Swapping side chains on a nanobody against a bacterial DUF4365 protein

The target was a DUF4365 domain-containing protein from bacteria.

Target sequence: MSRYVWSKLNSMQVGTFVEYYAKMEFAMYGFQVYTSEVDDRGLDFIARYEDSDFLSIQVKSIRSNSSYVYMTKNNFKISPTQYLVLSLLVEGKIPNLYLIPATAWLEHNSLFKSYDYEGEGYKSKPEWGLNISGKTVHLLELYSFEKLIQSLVDSYDSTNATKAAESSV

Starting nanobody sequence: EVQLVESGGGLVQTGGSLRLSCTASGSISSFDIMGWYRQVPGTQYELVAGITRSGNIHYEDSVKGRFTISRDNAKNTLYLQMNSLKPEDTGMYYCAGLRLISLSHSWGQGTQVTVSS

Here is the predicted structure of the unmutated complex.
């Protein structure tokens, strides 16, 4: 029996699966995971490592290396606690996850875009964009989920070791 | 490790101005992003203004047009010019530097800004 036949799932089923998958991956790295029963317009879950700040997580999926993904600026604030989990789906394979801090959008480049749509007569909401293409997909590899979540854990563990040492004095 | 020290906070009346300074013990060019964050006790930190290594600048909507972030790489100093201050701007202001790939932050100890009505 084959697994991860993404082509048999619609976008809602994929979104549901990837959200659960992302939560499981955070839990595997020792994060507490919290889900709201109320639609928070773009917030998919909350994560916390021990007594750290609460992290706000949004999840997006793509089925192609040529995709545009966005979050409205109203729903995805630039904050040290806001993250995007991006899932790249390849038929027959487990989701390939990326963990991207919202602050990455402050450094505009070919991957990270900012559109305000002001002064041009357009009525689209301002957005933070992720422009995935053959020319930009290599930039995503800087944000591999394993690398970034391990960096968070290491940072929090270092902080907690410092607090423990200070308390033992 | 680069240490950051803020100064320039204080008590000011509504409509007044303050200029915050953040002096680093080393090169501020080691950060991908530097910024000013603020916190009202019992709340989460919010990014007030940020500036990237390449010079891109972002302001929180509530301060846009009133606050100006700038840096002087030769002095390893980050500035926040705060004009037309409102009581809602009251809070502890922190200077921070971020390295994006490691997600490591360097934070200052903060400087208090209090805006009276």
């Amino acid at each position: 029996m084959s697994r991860y036949v993404w082509s048999k799932l619609n976008s809602m089923q994929v979104g549901t699966f990837v959200e659960y998958y992302a939560k499981m991956e955070f839990a595997m790295y020792g994060f507490q995971v919290y889900t709201s029963e109320v639609d928070d317009r773009g917030l998919d879950f909350i994560a916390r490592y021990e007594d750290s700040d609460f992290l706000s997580i949004q999840v997006k999926s793509i089925r192609s290396n040529s995709s545009y993904v966005y979050m409205t600026k109203n729903n995805f604030k630039i904050s040290p606690t806001q993250y995007l989990v991006l899932s790249l789906l390849v038929e027959g394979k487990i989701p390939n996850l990326y963990l991207i801090p919202a602050t990455a959008w402050l450094e505009h480049n070919s991957l990270f875009k900012s559109y305000d749509y002001e002064g041009e007569g357009y009525k689209s909401k301002p957005e933070w964009g992720l422009n995935i293409s053959g020319k930009t997909v290599h930039l995503l590899e800087l944000y591999s989920f394993e690398k970034l979540i391990q960096s968070l854990v290491d940072s929090y563990d270092s902080t907690n070791a410092t607090k423990a040492a200070e308390s033992s004095v | 490790e680069v240490q950051l020290v803020e100064s320039g906070g204080g008590l000011v009346q509504t409509g007044g101005s303050l200029r915050l300074s953040c002096t680093a013990s080393g090169s501020i060019s080691s950060f991908d992003i530097m910024g000013w964050y603020r916190q009202v006790p019992g709340t989460q930190y919010e990014l007030v203004a940020g500036i990237t290594r390449s010079g891109n600048i972002h302001y929180e909507d509530s301060v846009k047009g009133r606050f100006t972030i700038s840096r002087d790489n030769a002095k390893n100093t980050l500035y926040l010019q705060m004009n037309s201050l409102k009581p809602e701007d009251t809070g502890m202001y922190y200077c921070a530097g971020l390295r994006l790939i490691s997600l490591s932050h360097s934070w200052g100890q903060g400087t208090q800004v209090t805006v009276s009505s």

All structures and binding effects described here were predicted by computation, and none was measured in a laboratory.

The first variant, H58K in the binder's CDR2, was predicted to be deleterious. His58 had rested against the target's Ile78, Leu106 and Trp128, a largely nonpolar patch. Lysine replaced its compact ring with a flexible, charged chain, plausibly a poor match for that surface. The variant could not be placed reliably on the target, and the starting design remained the incumbent.

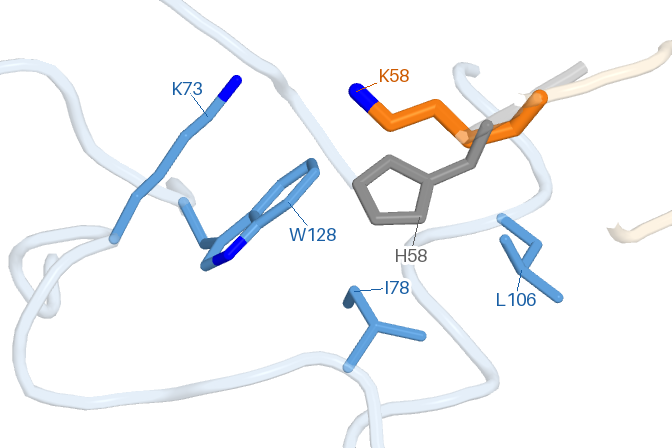
H58K is shown with the old side chain in gray, the new one in orange, and target residues Lys73, Ile78, Leu106 and Trp128 in blue. In every panel, a dashed line is a polar contact in that particular model; some don't hold up in repeat predictions, and the text doesn't count them.

At the same position, H58F was inferior by the score. Phenylalanine might seem a natural partner for the target's Ile78, Leu106 and Trp128, yet no dependable model of the complex emerged. A ring alone was apparently insufficient, suggesting that histidine's smaller size or polar nitrogens mattered.

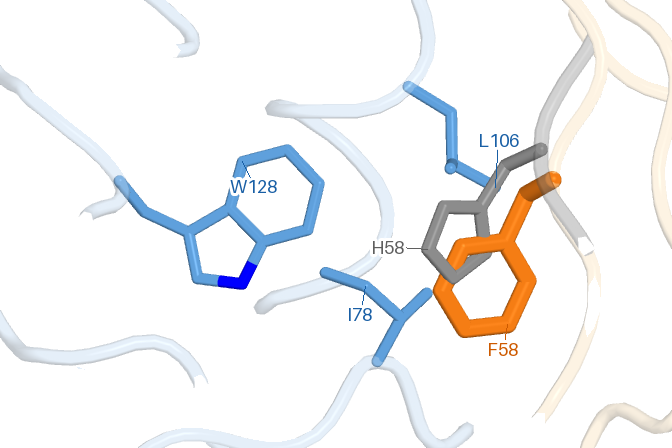
H58F appears beside the target's Ile78, Leu106 and Trp128.

The swap N56R, also in CDR2, was computed to be unfavorable. Asn56 had only grazed the target's Leu106, Glu107 and His108. Arginine could in principle have paired with the glutamate, but the binding mode became uncertain, leaving no contacts to explain the loss.

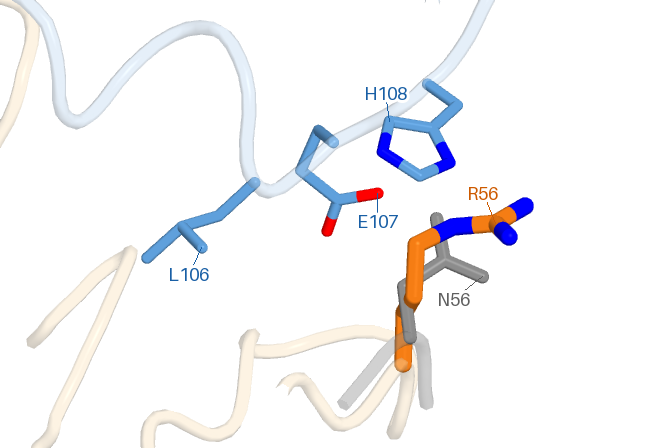
N56R is drawn with target residues Leu106, Glu107 and His108.

T52V proved inferior to the incumbent by the score. In CDR2, Thr52 had lain against the target's Leu106 and Glu107 and formed a hydrogen bond with the latter. Valine has nearly the same shape but no hydroxyl, so lost polarity was a likely cause, although the variant's placement was too doubtful to confirm it.

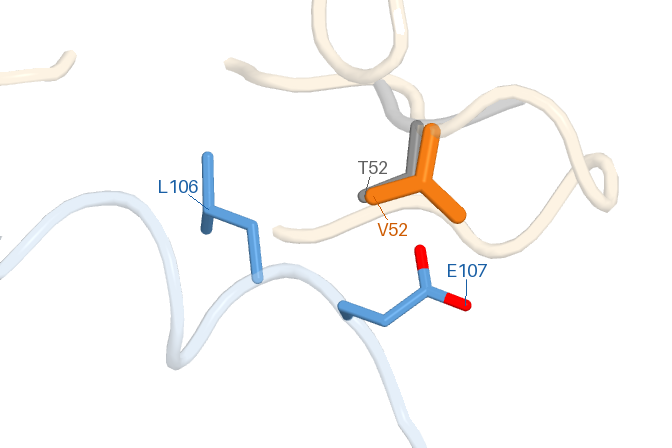
T52V is seen next to the target's Leu106 and Glu107.

In CDR3, L98S was predicted to be beneficial, and this variant became the incumbent. Leu98 had leaned on the target's Thr103, whereas serine made no consistent contact with the target. The contacts therefore did not account for the gain. One possibility is that a smaller residue let the loop settle more comfortably.

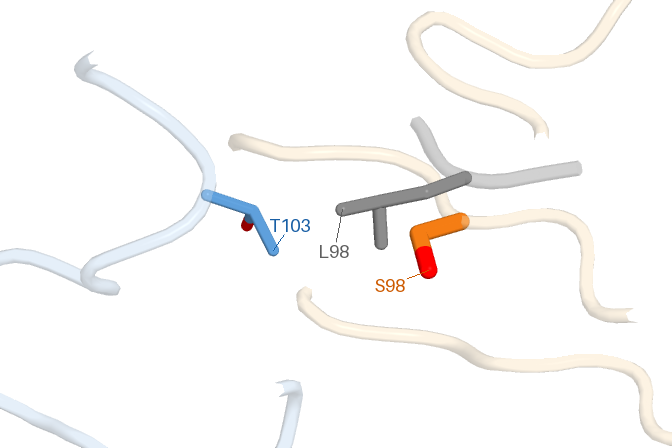
L98S is shown with Thr103 of the target.

H58K was then tried with Ser98 in place and was computed to be strongly unfavorable. In the incumbent, His58 sat against the target's Leu106 and Trp128, while the lysine variant again had no trustworthy arrangement. The change in CDR3 had evidently made lysine no more acceptable here.

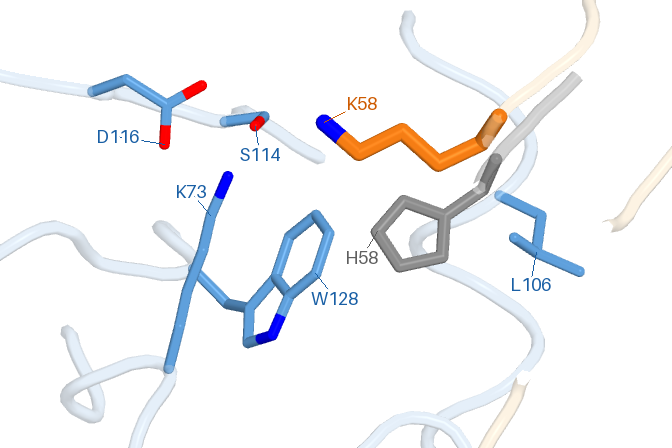
H58K appears among target residues Lys73, Leu106, Ser114, Asp116 and Trp128.

The CDR3 swap L103D was far inferior by the score. Leu103 had nestled among the target's Tyr83, Pro101, Leu148 and Leu152. Aspartate would have to shed water to enter such hydrophobic surroundings, with little in return, which may explain why the complex could no longer be modelled with confidence.

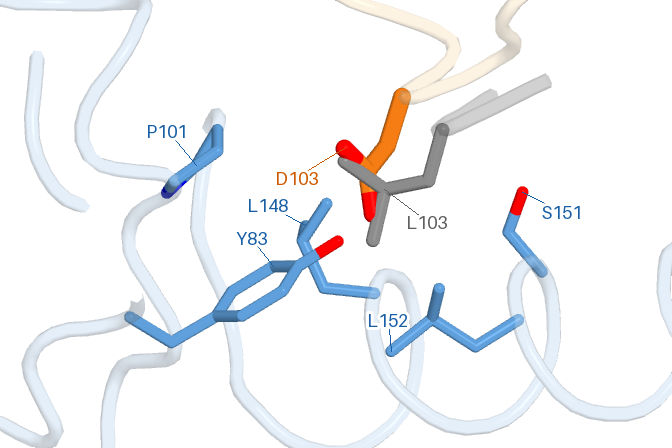
L103D is drawn with the target's Tyr83, Pro101, Leu148, Ser151 and Leu152.

One position earlier, S102E was predicted to be neutral. Ser102 had brushed the target's Ser151 and Leu152, and glutamate kept only a light contact with Ser151, so the new charge probably stayed in water. A backbone hydrogen bond appeared between the binder's Leu47 and the target's Ile78, but there was no net gain and the swap was not kept.

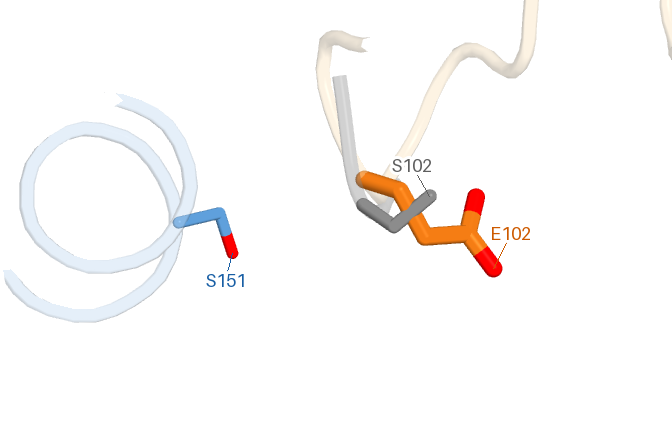
S102E is seen near the target's Ser151.

Back in CDR2, H58M was predicted to be highly deleterious. Where histidine had met the target's Leu106 and Trp128, methionine gave no reliable picture of binding. Since methionine and phenylalanine are both uncharged, charge alone could not explain the losses at this position. A need for a small, flat, partly polar side chain would fit all three replacements.

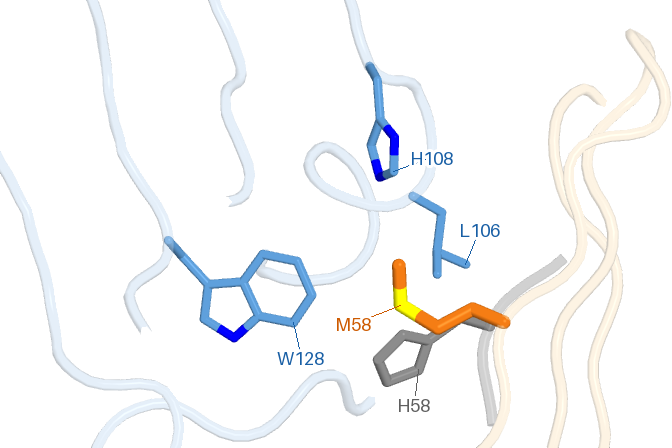
H58M is shown alongside target residues Leu106, His108 and Trp128.

L103R was computed to be very unfavorable. It removed the leucine that had fitted against the target's Tyr83, Pro101, Leu148 and Leu152, and the binder's position became uncertain. Together with the aspartate result, this suggested that the hydrophobic patch tolerated charge of either sign poorly.

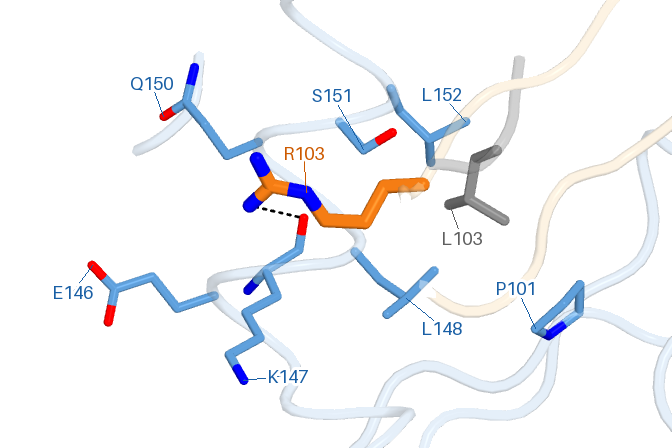
L103R appears with target residues including Pro101, Glu146, Leu148 and Leu152.

The CDR1 swap I33T was superior by the score and joined L98S in the incumbent. Ile33 had contacted the target's Thr103 and Leu106, and threonine retained only Leu106. Elsewhere, the binder's framework Tyr37 gained contact with the target's Ser79. A smaller side chain that was still branched may have allowed the nanobody to seat itself better, a benefit that would be missed by inspecting the swapped residue alone.

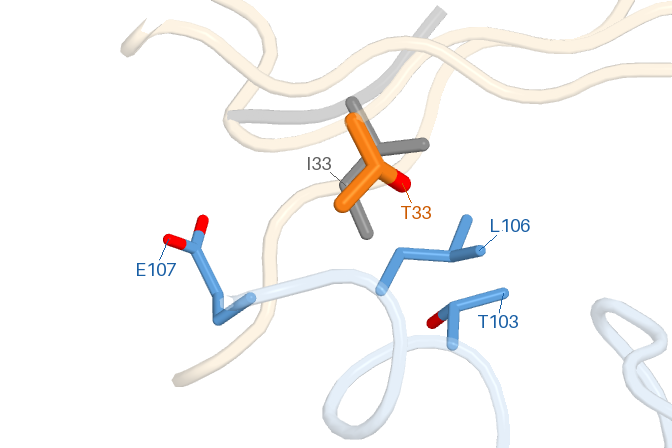
I33T is drawn beside the target's Thr103, Leu106 and Glu107.

On this new background, H58K was far inferior by the score. This time the model could be interpreted: lysine kept the contact with the target's Leu106 and reached His108, but lost Trp128. In CDR3, the binder's Leu100 also came away from the target's Thr103 and Ala104. Histidine's fit against the tryptophan may thus have helped to position more than its own loop.

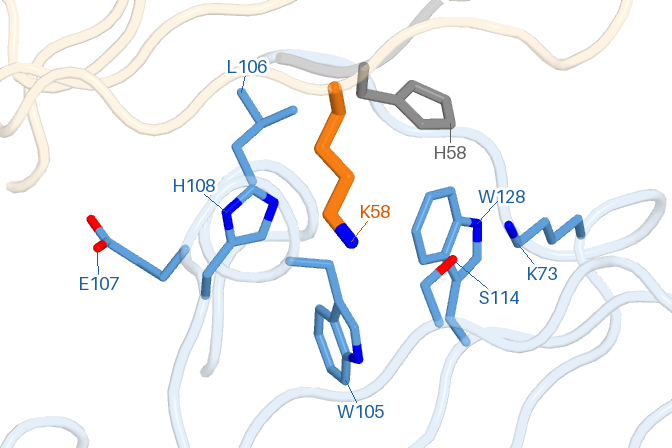
H58K is shown amid target residues including Leu106, Glu107, His108 and Trp128.

L100F, in CDR3, was predicted to be strongly deleterious. Leucine had rested on the target's Thr103 and Ala104. Phenylalanine kept Ala104, gave up Thr103 and reached Glu107 and Tyr143. New contacts did not guarantee a better fit, and the larger, more rigid ring may have been awkward to accommodate.

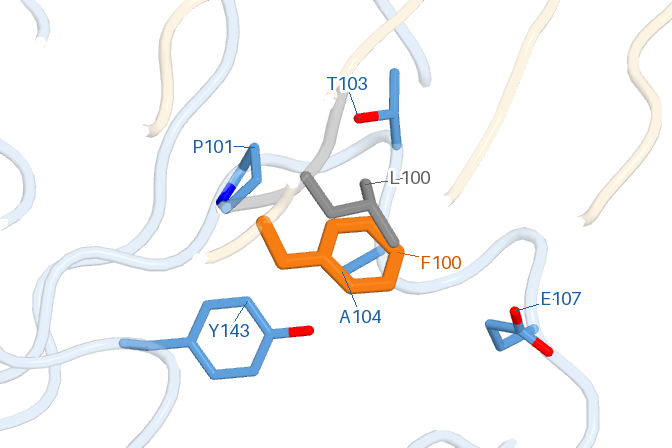
L100F is seen with the target's Pro101, Thr103, Ala104, Glu107 and Tyr143.

S102Q came out level with the incumbent by the score and was not carried forward. Serine had skimmed the target's Ser151 and Leu152, and glutamine only just reached Ser151. As with glutamate, a longer polar side chain seemed to find little to gain or lose at this edge of the interface.

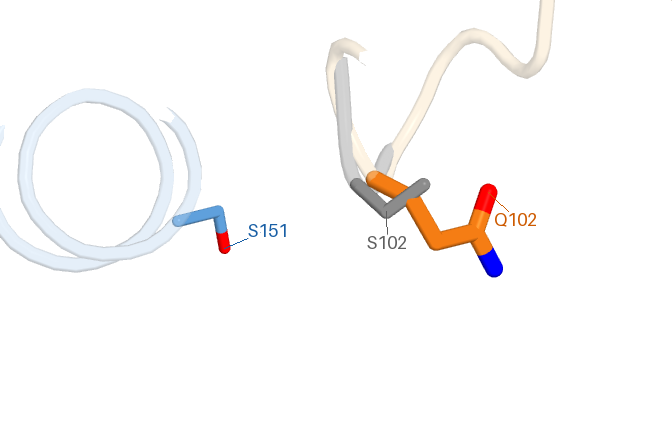
S102Q is drawn near Ser151 of the target.

Farther along CDR3, S104H was computed to be favorable and was added to the incumbent. Serine had lacked a steady partner, whereas histidine lay against the target's Tyr156, a reasonable pairing of two rings. The binder's Thr33 also gained contact with the target's Thr103, its Asn56 met the target's Glu107, and its Glu46 formed a salt bridge with the target's Lys77. Meanwhile, the binder's Leu100 left the target's Thr103 and Ala104. The benefit may have come from this broader rearrangement as well as from the new ring contact.

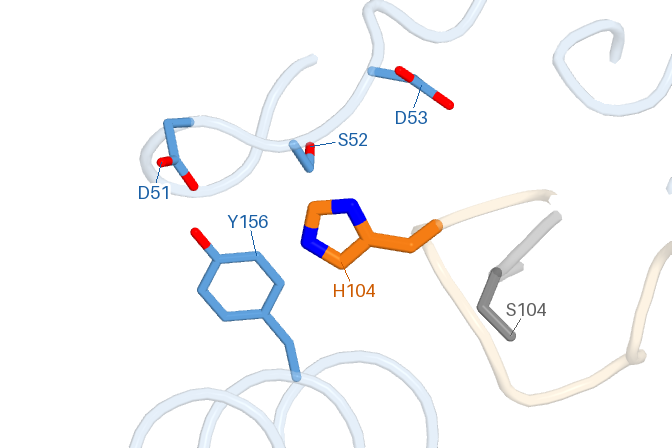
S104H is shown with the old binder laid onto the new pose, near target residues Asp51, Ser52, Asp53 and Tyr156.

With His104 in place, S102L was predicted to be severely deleterious. Serine had made glancing contacts with the target's Tyr83, Leu152 and Ser155, while leucine merely brushed Ser151, and the binder shifted. Its Leu100 regained the target's Thr103 and Ala104, and its Leu103 regained Tyr83. However, its Thr33 lost the target's Thr103, its Glu46 lost the salt bridge to Lys77, and its Asn56 lost a hydrogen bond to Glu107. A branched, nonpolar residue may have disturbed the loop in a way the polar ones had not, though those were tried on earlier incumbents.

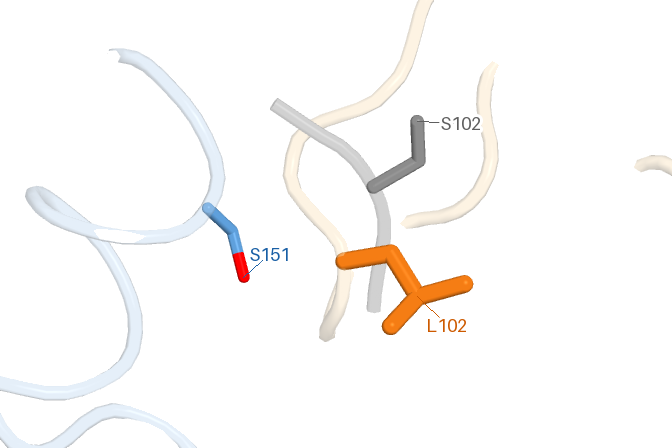
S102L appears near the target's Ser151, with the old binder superimposed on the new pose.

The CDR2 swap N56E was inferior by the score. By now Asn56 lay against the target's Glu107 and formed hydrogen bonds with both its side chain and its backbone. Glutamate made only faint contact with Leu106, Glu107 and His108, and the salt bridge between the binder's Lys64 and the target's Asp116 disappeared. Repulsion from Glu107 may have contributed, but arginine had also fared poorly, which pointed to a preference for the short, neutral amide.

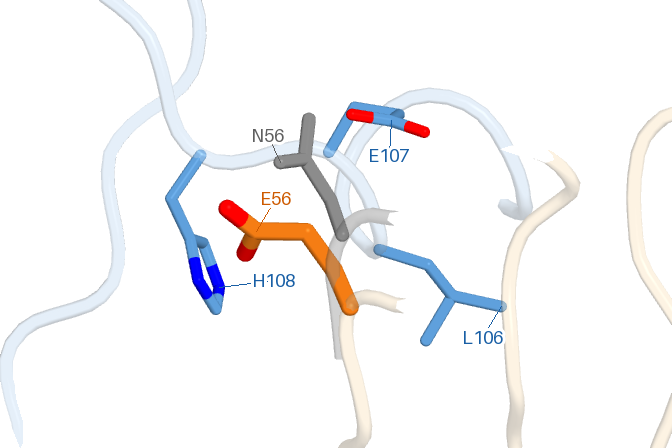
N56E is drawn alongside the target's Leu106, Glu107 and His108.

T52N was computed to be unfavorable. Threonine had touched the target's Leu106 and Glu107, while asparagine held only Leu106, and the binder's nearby Asn56 lost its packing and a hydrogen bond with Glu107. Valine had preserved threonine's shape and asparagine its polarity, so this position seemed to need both properties together.

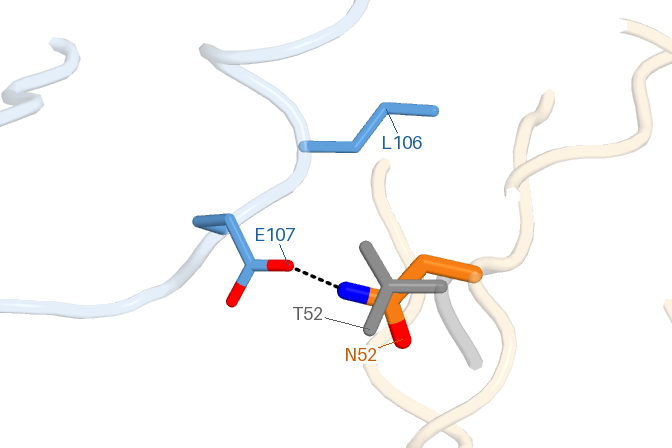
T52N is seen with target residues Leu106 and Glu107.

The best design overall was I33T/L98S/S104H. It was far superior to the starting nanobody by the score, although its interface was predicted with only moderate confidence.

Final sequence: EVQLVESGGGLVQTGGSLRLSCTASGSISSFDTMGWYRQVPGTQYELVAGITRSGNIHYEDSVKGRFTISRDNAKNTLYLQMNSLKPEDTGMYYCAGSRLISLHHSWGQGTQVTVSS

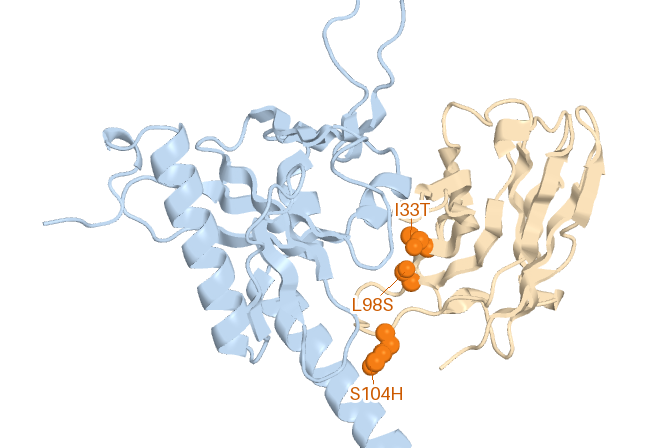
The whole final complex is shown with the target in pale blue, the binder in pale orange and the side chains that differ from the start as orange spheres.

Taken together, the predictions favored compact, partly polar CDR2 residues around the target's Leu106, Glu107, His108 and Trp128. That meant a branched, hydroxyl-bearing Thr52, a neutral amide at Asn56, and the ring of His58, which in the final model met Trp128 and formed a hydrogen bond with His108. In CDR3 they favored leucines facing hydrophobic surface. Leu100 ended against the target's Pro101, Tyr143 and Leu148, and Leu103 among target residues including Phe31, Tyr49, Leu55, Leu152 and Tyr156. The framework added modelled contacts that no swap tested: the binder's Tyr37, Leu47 and Trp107 lay along the target's loop from Ile78 to Pro80, and its Glu46 and Lys64 paired with the target's Lys77 and Asp116.

Around these anchors, the predictions favored smaller polar residues at binder positions 33 and 98, and a histidine at 104 facing the target's Tyr156. Position 102 tolerated polar side chains without gaining from them. The changes predicted to be worth avoiding were a charge at 103, phenylalanine at 100, leucine at 102, either charge at 56, and every replacement tried for Thr52 or His58.